The binder, a 73-residue minibinder with two helices, covered a long and mostly helical surface of a YbaB/EbfC family DNA-binding protein from Mycetocola. Its first helix ran along the target's N-terminal helix, and its second lay between that helix and a leucine-rich stretch further along the target chain. All structures and outcomes here were computed, so they are predictions of binding and not measurements.

Target sequence: MIQDPDEVLAGIDEDVRRAERRMAAQAQLVETMGQLRGIATDRGRDITVEVDTSGAITNLKLTDRATALGGTKLAPEILRVVADARGNLQEQMLASAQELLGEDDPALGALRAEVEDHRERQERAAGFHGEGLRVDGPRLGGPRPGGPRLGDPR

Starting binder: MSKEEKEKIKEKKKEYKEVYIKLIKASEKTLEELKELAKKSDGINRAILETIYEFLKKNLKEDIEKVEKFEKE

The predicted pose of the binder on its target:
Amino acid sequence: MIQDPDEVLAGIDEDVRRAERRMAAQAQLVETMGQLRGIATDRGRDITVEVDTSGAITNLKLTDRATALGGTKLAPEILRVVADARGNLQEQMLASAQELLGEDDPALGALRAEVEDHRERQERAAGFHGEGLRVDGPRLGGPRPGGPRLGDPR
Amino acid sequence: MSKEEKEKIKEKKKEYKEVYIKLIKASEKTLEELKELAKKSDGINRAILETIYEFLKKNLKEDIEKVEKFEKE
């Protein structure tokens, strides 16, 4: 089969444009990942937390009303809002990754389930903690879900 | 096919190869940036970044193979 020269040229031009779009999308995704922030506030808007992709807290804002609770009551509330901010970040990261990898990627599916499970456990802990509003000791930090680390030659 | 048409296709194939070489270089930079971001992360955040890293690494391998195959022409 001998192809029409115009079809060959058009096919090459299309492939070039497709490659350039893929390069731009990959670079944009990684830039987006590095710039994502997770933000959460409590119901009363007395506590606002911002976290970055590393998981570091990059901003913490407290109202005067929040500080009036005293440290014993305030500390667990801050930790709850931090957990919410981290969950919000992870949802954004998963959404961005899904745009690139597709909705059916099994590794992303497993990670999405882990994020959802972790949020459900935090919600139960917050509800239990809120009902008992006492200094009984922290109930924070159930087992952290693990994933593969970079350096694994997979 | 005319001599002029063959030369035009040859020039386009050269442009195509040059785009893929640029894509490979850009992809290597993107992978290094992503690897550094993942190293600063842990837990679920790191796992998500590593999943993306492996996907892009596979794409890069395919791009390299395409250029190598094209160079044999």

Each trial made its changes together on the best design so far and was compared with that design. Changed residues are always the binder's, and the residues they touch are the target's.

## Trial 1

The changes were L23→A + T30→L + F55→S. L23 had rested on target M23, T30 on V30, and F55 on L100 and L101. The calculation was indifferent, and the starting design stayed. L30 spread over Q26, A27 and V30, while A23 hardly reached M23 and S55 kept only L101. Added and lost packing may have canceled.

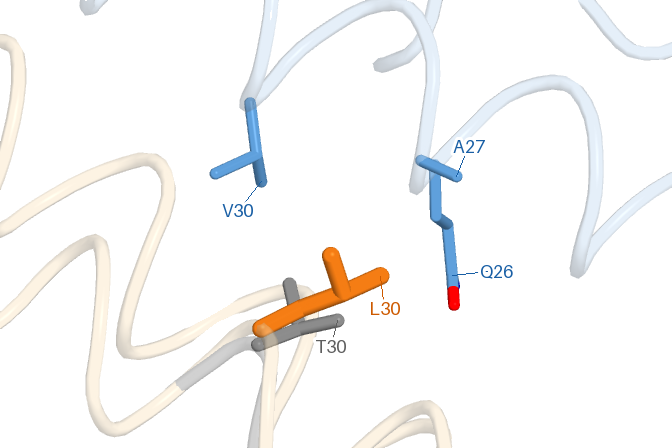
T30→L beside target Q26, A27 and V30, with the old side chain gray, the new one orange and target residues blue. Dashes in these pictures mark polar contacts in a single prediction; the text follows the consensus of the predictions, so the two can differ.

## Trial 2

In T51→W + F55→V + D63→Y, T51 had grazed target L101, D105, A107 and L111, F55 had covered L100 and L101, and D63 had formed a salt bridge with R22. The set was computed to be unfavorable and was dropped. W51 lay on D105, L108 and L111, V55 kept L101, and Y63 packed against R22 and hydrogen-bonded to Q26. Binder I48 and I52 lost L111 and L29 respectively, so the bulky tryptophan may have disturbed neighboring packing.

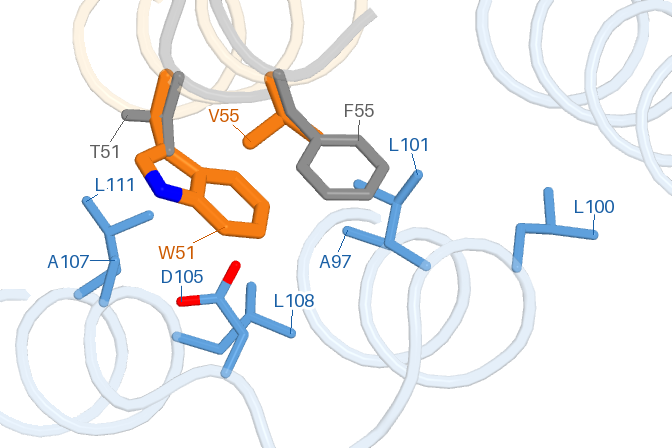
T51→W + F55→V with target L100, L101, D105, L108 and L111.

## Trial 3

Next came L56→F + D63→Y + E73→D. L56 had touched target Q26, D63 had paired with R22, and E73 had no lasting contact. A predicted gain made this the best design so far. F56 reached Q26, L29, V30 and L100, whereas Y63 only brushed the target and D73 stayed clear. The ring at 56, bridging nonpolar side chains from separate target helices, was the likeliest cause, though it was not tested alone.

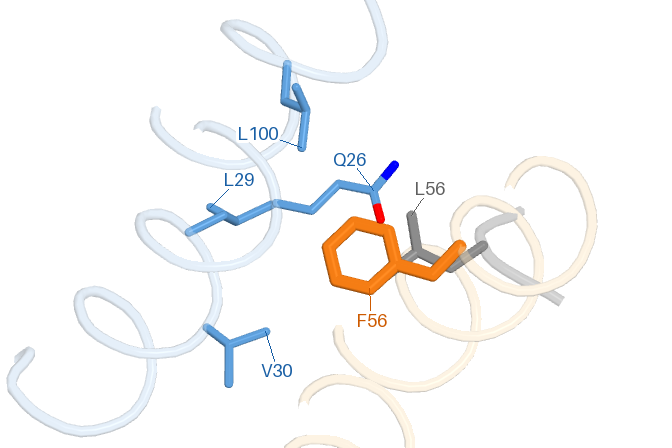
L56→F with target Q26, L29, V30 and L100.

## Trial 4

E5→R + T51→S + F55→M replaced residues that had packed on target P5, L108 and L101, respectively. The prediction stayed level, and nothing was kept. R5 formed salt bridges with D4 and D6, S51 only skimmed A107 and L111, and M55 held L101. The new charge pairs may have been worth little because water competes well for exposed charges.

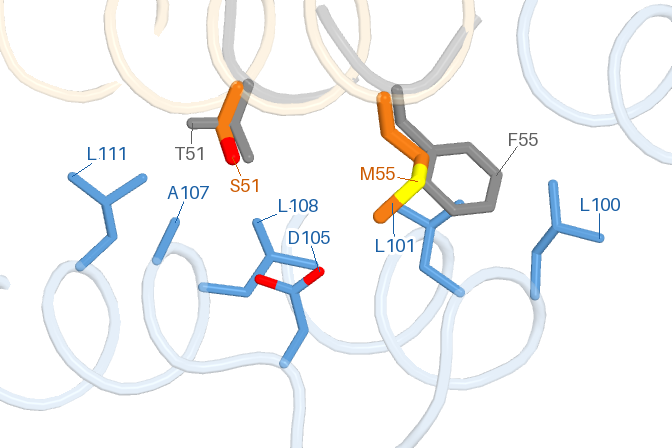
F55→M + T51→S near target L101, A107, L108 and L111.

## Trial 5

This trial combined K12→E + I44→T + I48→E. K12 had touched target L9, I44 had lain against Q90, E114, V115 and H118, and I48 against M93, L94 and L111. A large predicted loss ruled the set out. The binder shifted on the target. E12 touched L9 and I12, T44 hydrogen-bonded to Q90, and E48 paired with R119 but left L94 and L111. These polar bonds probably could not repay the loss of isoleucines from a greasy patch.

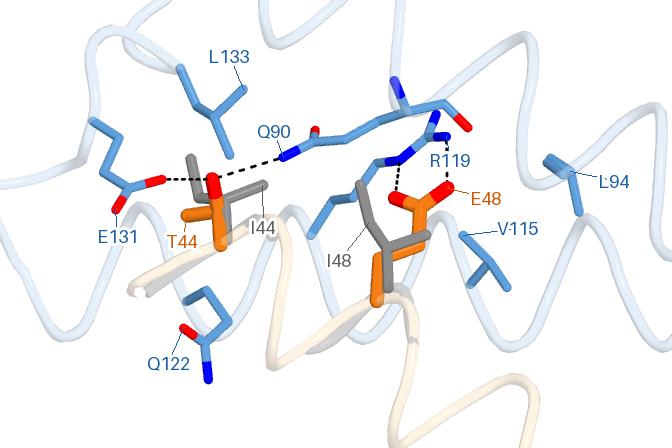
I48→E + I44→T near target Q90, L94, V115 and R119, with the old binder laid onto the new pose.

## Trial 6

Before Y16→S + L49→F + N59→A, Y16 had packed along target I12, D13 and V16 and hydrogen-bonded to D13. L49 had sat on M33 and M93, and N59 on R22 and Q26. The calculation disfavored the set, which was not kept. F49 held both methionines and added T53, but S16 and A59 made only faint contact. Shortening these side chains may have cost useful surface, although their separate effects were unresolved.

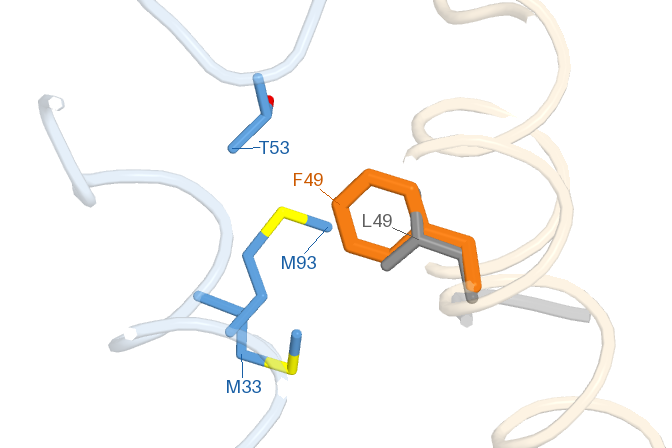
L49→F with target M33, T53 and M93.

## Trial 7

The changes were T30→V + K40→Y + I44→K. T30 had met target M23 and A27, K40 had grazed S54, and I44 had covered Q90, E114, V115 and H118. They were computed to be strongly unfavorable and were discarded. V30 touched target V30, Y40 still only grazed S54, and K44 kept just Q90. As in trial 5, a polar residue at 44 accompanied a large loss, suggesting that the site suited a nonpolar one.

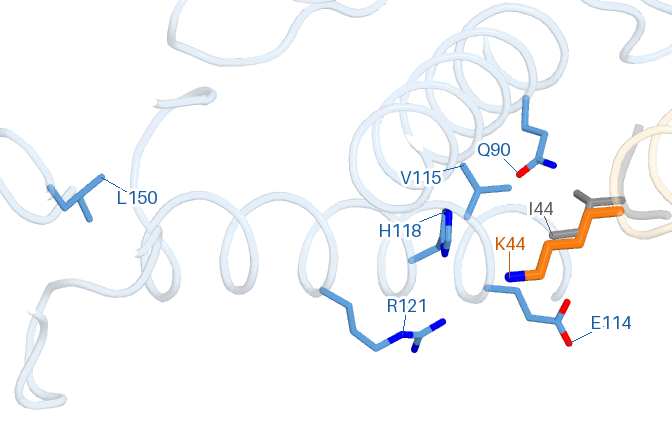
I44→K near target Q90, E114, V115 and H118.

## Trial 8

L37→Y + T51→L + F55→W enlarged residues that had touched target M33 and G34, L108, and L101, respectively. The result was computed to be neutral, so the trial 3 design stayed. Y37 added V30, L51 added L101, A107 and L111, and W55 extended to R22, Q26 and L100. Binder I52 lost M33, but the contacts did not really explain why wider coverage brought nothing.

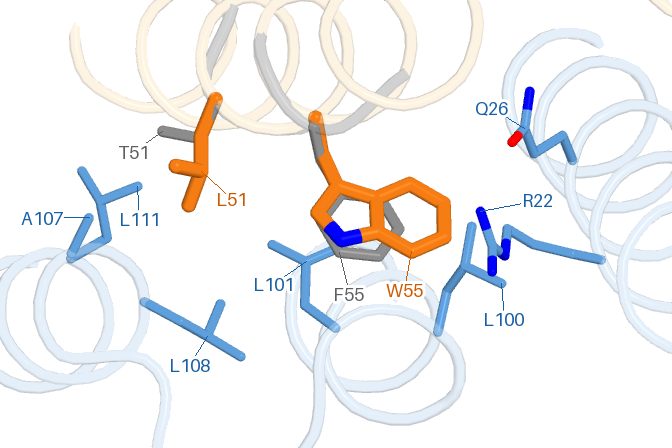
T51→L + F55→W with target R22, Q26, L100, L101, L108 and L111.

## Trial 9

In S27→E + S41→A + F55→Y, S27 had touched target M23, S41 had hydrogen-bonded to the T53 backbone, and F55 had rested on L101. There was no predicted gain or loss, and the set was left behind. E27 and Y55 kept the same partners, while A41 traded the hydrogen bond for contact with S54. That loop bond therefore seemed dispensable.

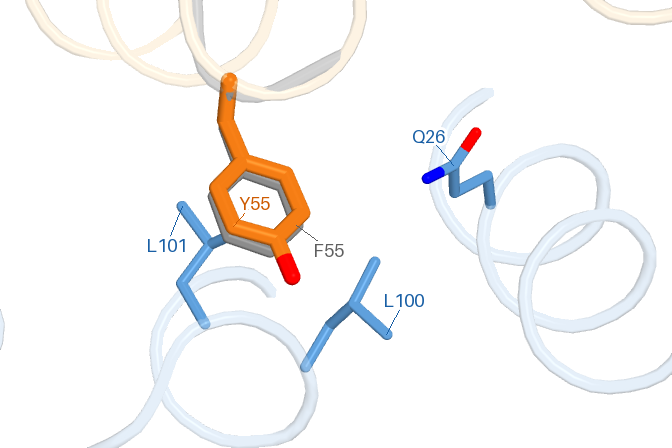
F55→Y near target Q26, L100 and L101.

## Trial 10

Next was I9→A + Y20→A + T30→L. I9 had packed on target P5, V8 and L9, Y20 on V16 and A19, and T30 on M23 and A27. The calculation favored neither version, and the best design so far stood. Both alanines lost touch with the target, while L30 added Q26 and V30 and binder K12 formed a salt bridge with D13. Either the lost contacts mattered little or the new ones compensated.

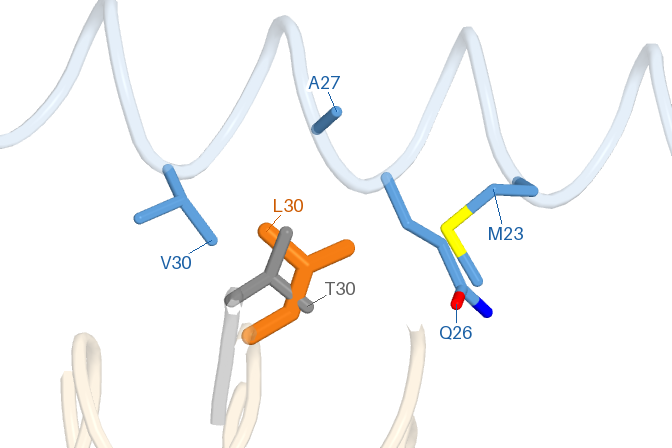
T30→L with target M23, Q26, A27 and V30.

## Trial 11

Y20→H + L34→F + I48→F altered Y20, which had lain on target V16 and A19, L34, which had brushed V30, and I48, which had sat among M93, L94 and L111. The calculation strongly disfavored the set, and it was dropped. H20 kept V16, F34 reached V30 and M33, and F48 kept its partners and added V115. The contacts offered no clear explanation, though rigid rings might have fitted poorly where aliphatic side chains had been.

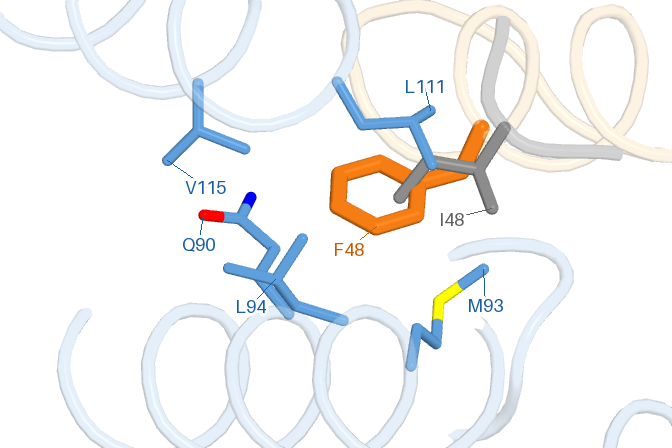
I48→F among target Q90, M93, L94, L111 and V115.

## Trial 12

The changes were Y16→A + L34→V + F55→I. Y16 had contacted target I12, D13 and V16, L34 had brushed V30, and F55 had rested on L101. The set was computed to be favorable and became the best design so far. A16 barely reached the target, but binder K12 gained I12 and a salt bridge with D13. V34 settled on V30, and I55 met L101, D105 and L108. Smaller side chains may have let the helices seat better. The K12 bridge had also appeared in the disfavored trial 6, so it was unlikely to be the whole reason.

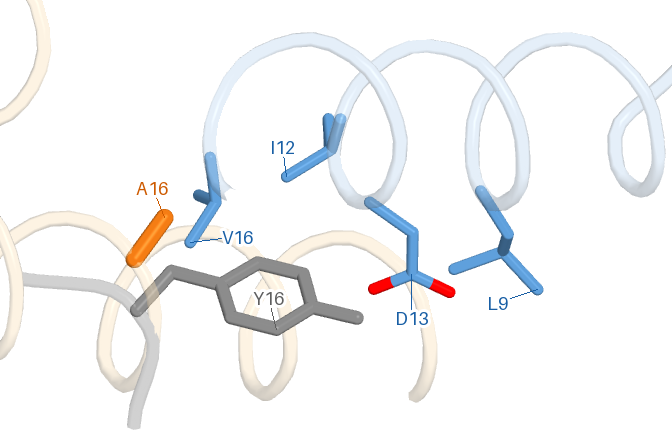
Y16→A beside target L9, I12, D13 and V16.

## Trial 13

In K22→E + T30→L + L49→F, K22 had no steady partner, T30 had touched target M23, A27 and V30, and L49 had touched M33 and M93. The prediction hardly moved, and the changes were not retained. E22 stayed free, L30 exchanged M23 for Q26, and F49 added T53. Binder S27, V34 and L37 lost packing, so the extra bulk perhaps just redistributed contact.

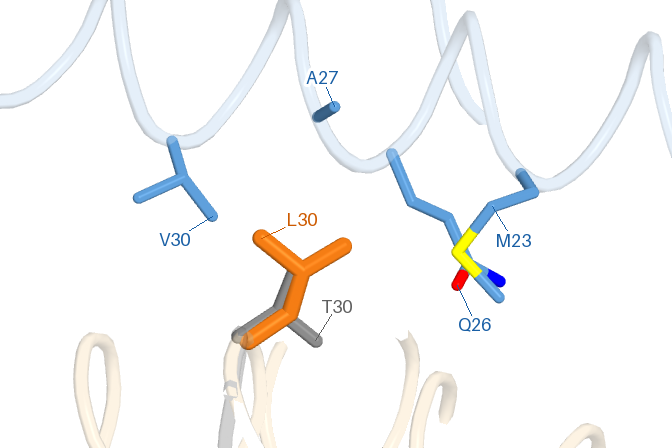
T30→L near target M23, Q26, A27 and V30.

## Trial 14

This trial made I9→V + F56→L + E62→F. I9 had covered target P5, V8 and L9, F56 had spanned Q26, L29, V30 and L101, and E62 had formed a salt bridge with R22. The predicted loss was large, and the set was rejected. V9 lost P5, L56 retained only Q26, and F62 found no steady partner. This fitted the reading of trial 3 that the ring at 56 mattered, although the broken salt bridge could have contributed.

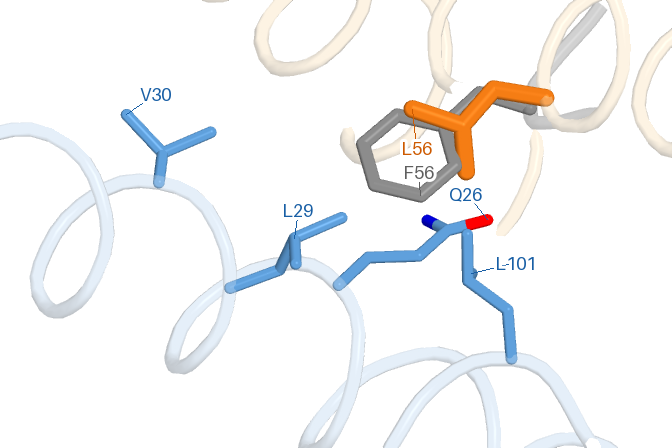
F56→L with target Q26, L29, V30 and L101.

## Trial 15

Before S27→D + A47→V + F56→Q, S27 had touched target M23, A47 had skimmed L111, and F56 had spanned Q26, L29, V30 and L101. The calculation heavily disfavored these changes, so none was kept. D27 hydrogen-bonded to Q26, V47 grazed L111 and E114, and Q56 made only glancing contacts. With E62 unchanged this time, suspicion fell more firmly on 56, where a polar amide seemed a poor substitute for the ring.

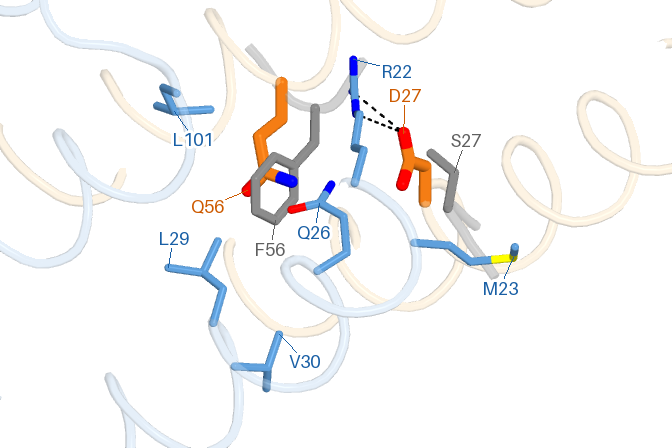
F56→Q + S27→D near target M23, Q26, L29, V30 and L101.

## Trial 16

L37→T + I52→E + E62→R replaced L37, which had packed on target M33, I52, which had sat among L29, M33 and A97, and E62, the partner of R22. The set produced a large predicted loss and was discarded. T37 lost contact, E52 left L29 and M33 while hydrogen-bonding to the A97 backbone, and R62 lay close to the like-charged R22. Uncovering M33, placing a carboxylate in a nonpolar pocket and charge repulsion were all plausible costs.

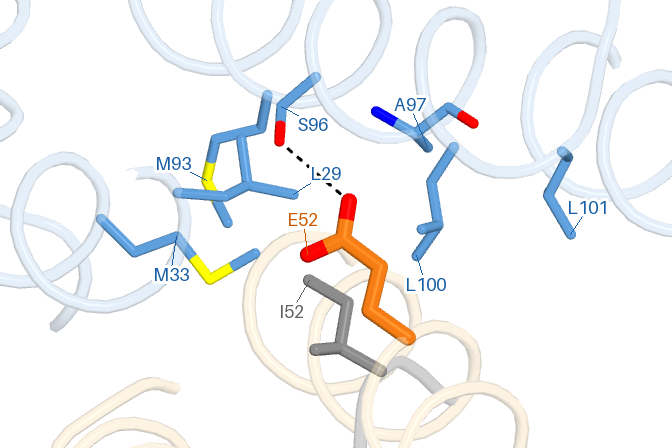
I52→E among target L29, M33, M93 and A97.

## Trial 17

In Y20→F + T30→L + T51→A, Y20 had packed on target A19 and hydrogen-bonded to the D15 backbone. T30 had touched M23, A27 and V30, and T51 had touched A107, L108 and L111. The set was computed to be neutral and was not adopted. F20 lay on V16 and A19, L30 again swapped M23 for Q26, and A51 kept L108. Neither the hydroxyl at 20 nor the one at 51 appeared essential.

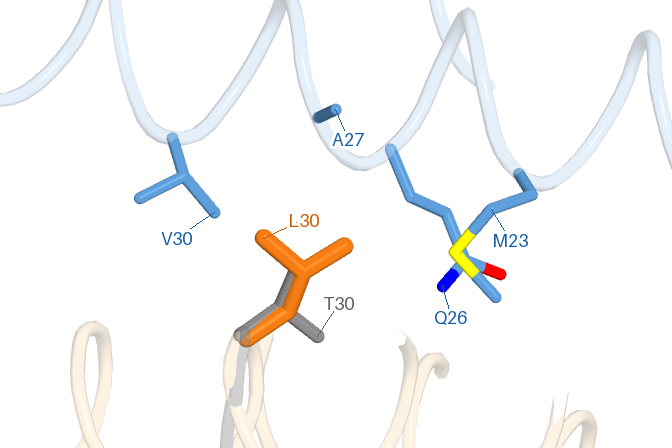
T30→L alongside target M23, Q26, A27 and V30.

## Trial 18

The changes were M1→W + I9→M + L23→I. M1 had touched target P5, I9 had covered P5, V8 and L9, and L23 had lain on A19, E20 and M23. No predicted gain or loss emerged, and the best design so far stayed. W1 added V8, M9 gave up P5, and I23 kept the same partners. This stretch seemed to accept varied nonpolar shapes.

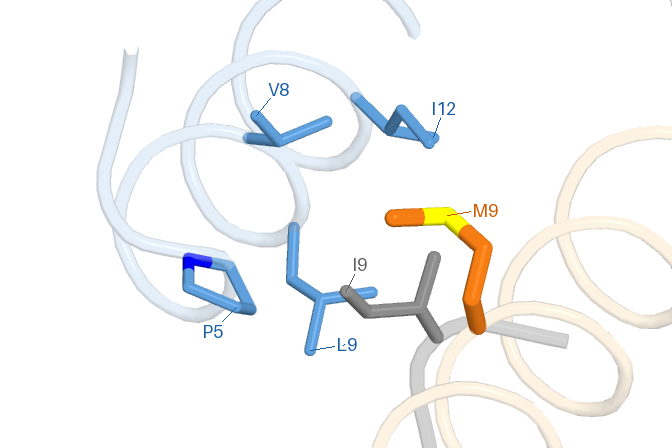
I9→M with target P5, V8, L9 and I12.

## The final design

The best design overall came from trial 12 and carried Y16→A + L34→V + F55→I + L56→F + D63→Y + E73→D. It showed a large predicted gain over the start, and its interface was modelled with confidence.

Final binder: MSKEEKEKIKEKKKEAKEVYIKLIKASEKTLEEVKELAKKSDGINRAILETIYEIFKKNLKEYIEKVEKFEKD

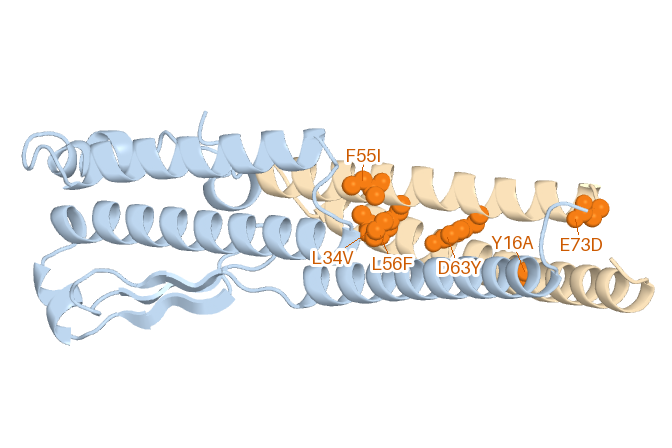
The final complex, with the target pale blue, the binder pale orange and the side chains that differ from the start as orange spheres.

## What the target wants

The predictions favored a nonpolar core on the binder's second helix, although every assignment was inferred from grouped changes. The best-supported choice was phenylalanine at 56, against target Q26, L29, V30 and L101. Isoleucine suited 44 by target Q90, 48 by M93 and L94, and 52 by L29, M33 and A97. Around that core, the favored design had L37 and L49 on target M33, N45 hydrogen-bonded to T53 and Q90, N59 hydrogen-bonded to Q26, and acidic E62 facing R22.

Small nonpolar residues at binder 16 and 34 were favored together with isoleucine at 55. Binder positions 9, 20, 23, 30 and 55 accepted varied side chains, and extra contact there did not reliably bring a predicted gain.

The calculation argued against polar or charged residues at binder 44, 48, 52 and 56, leucine at 56, and a positive charge facing target R22. More tentatively, it disfavored large rings at binder 34, 48 and 51.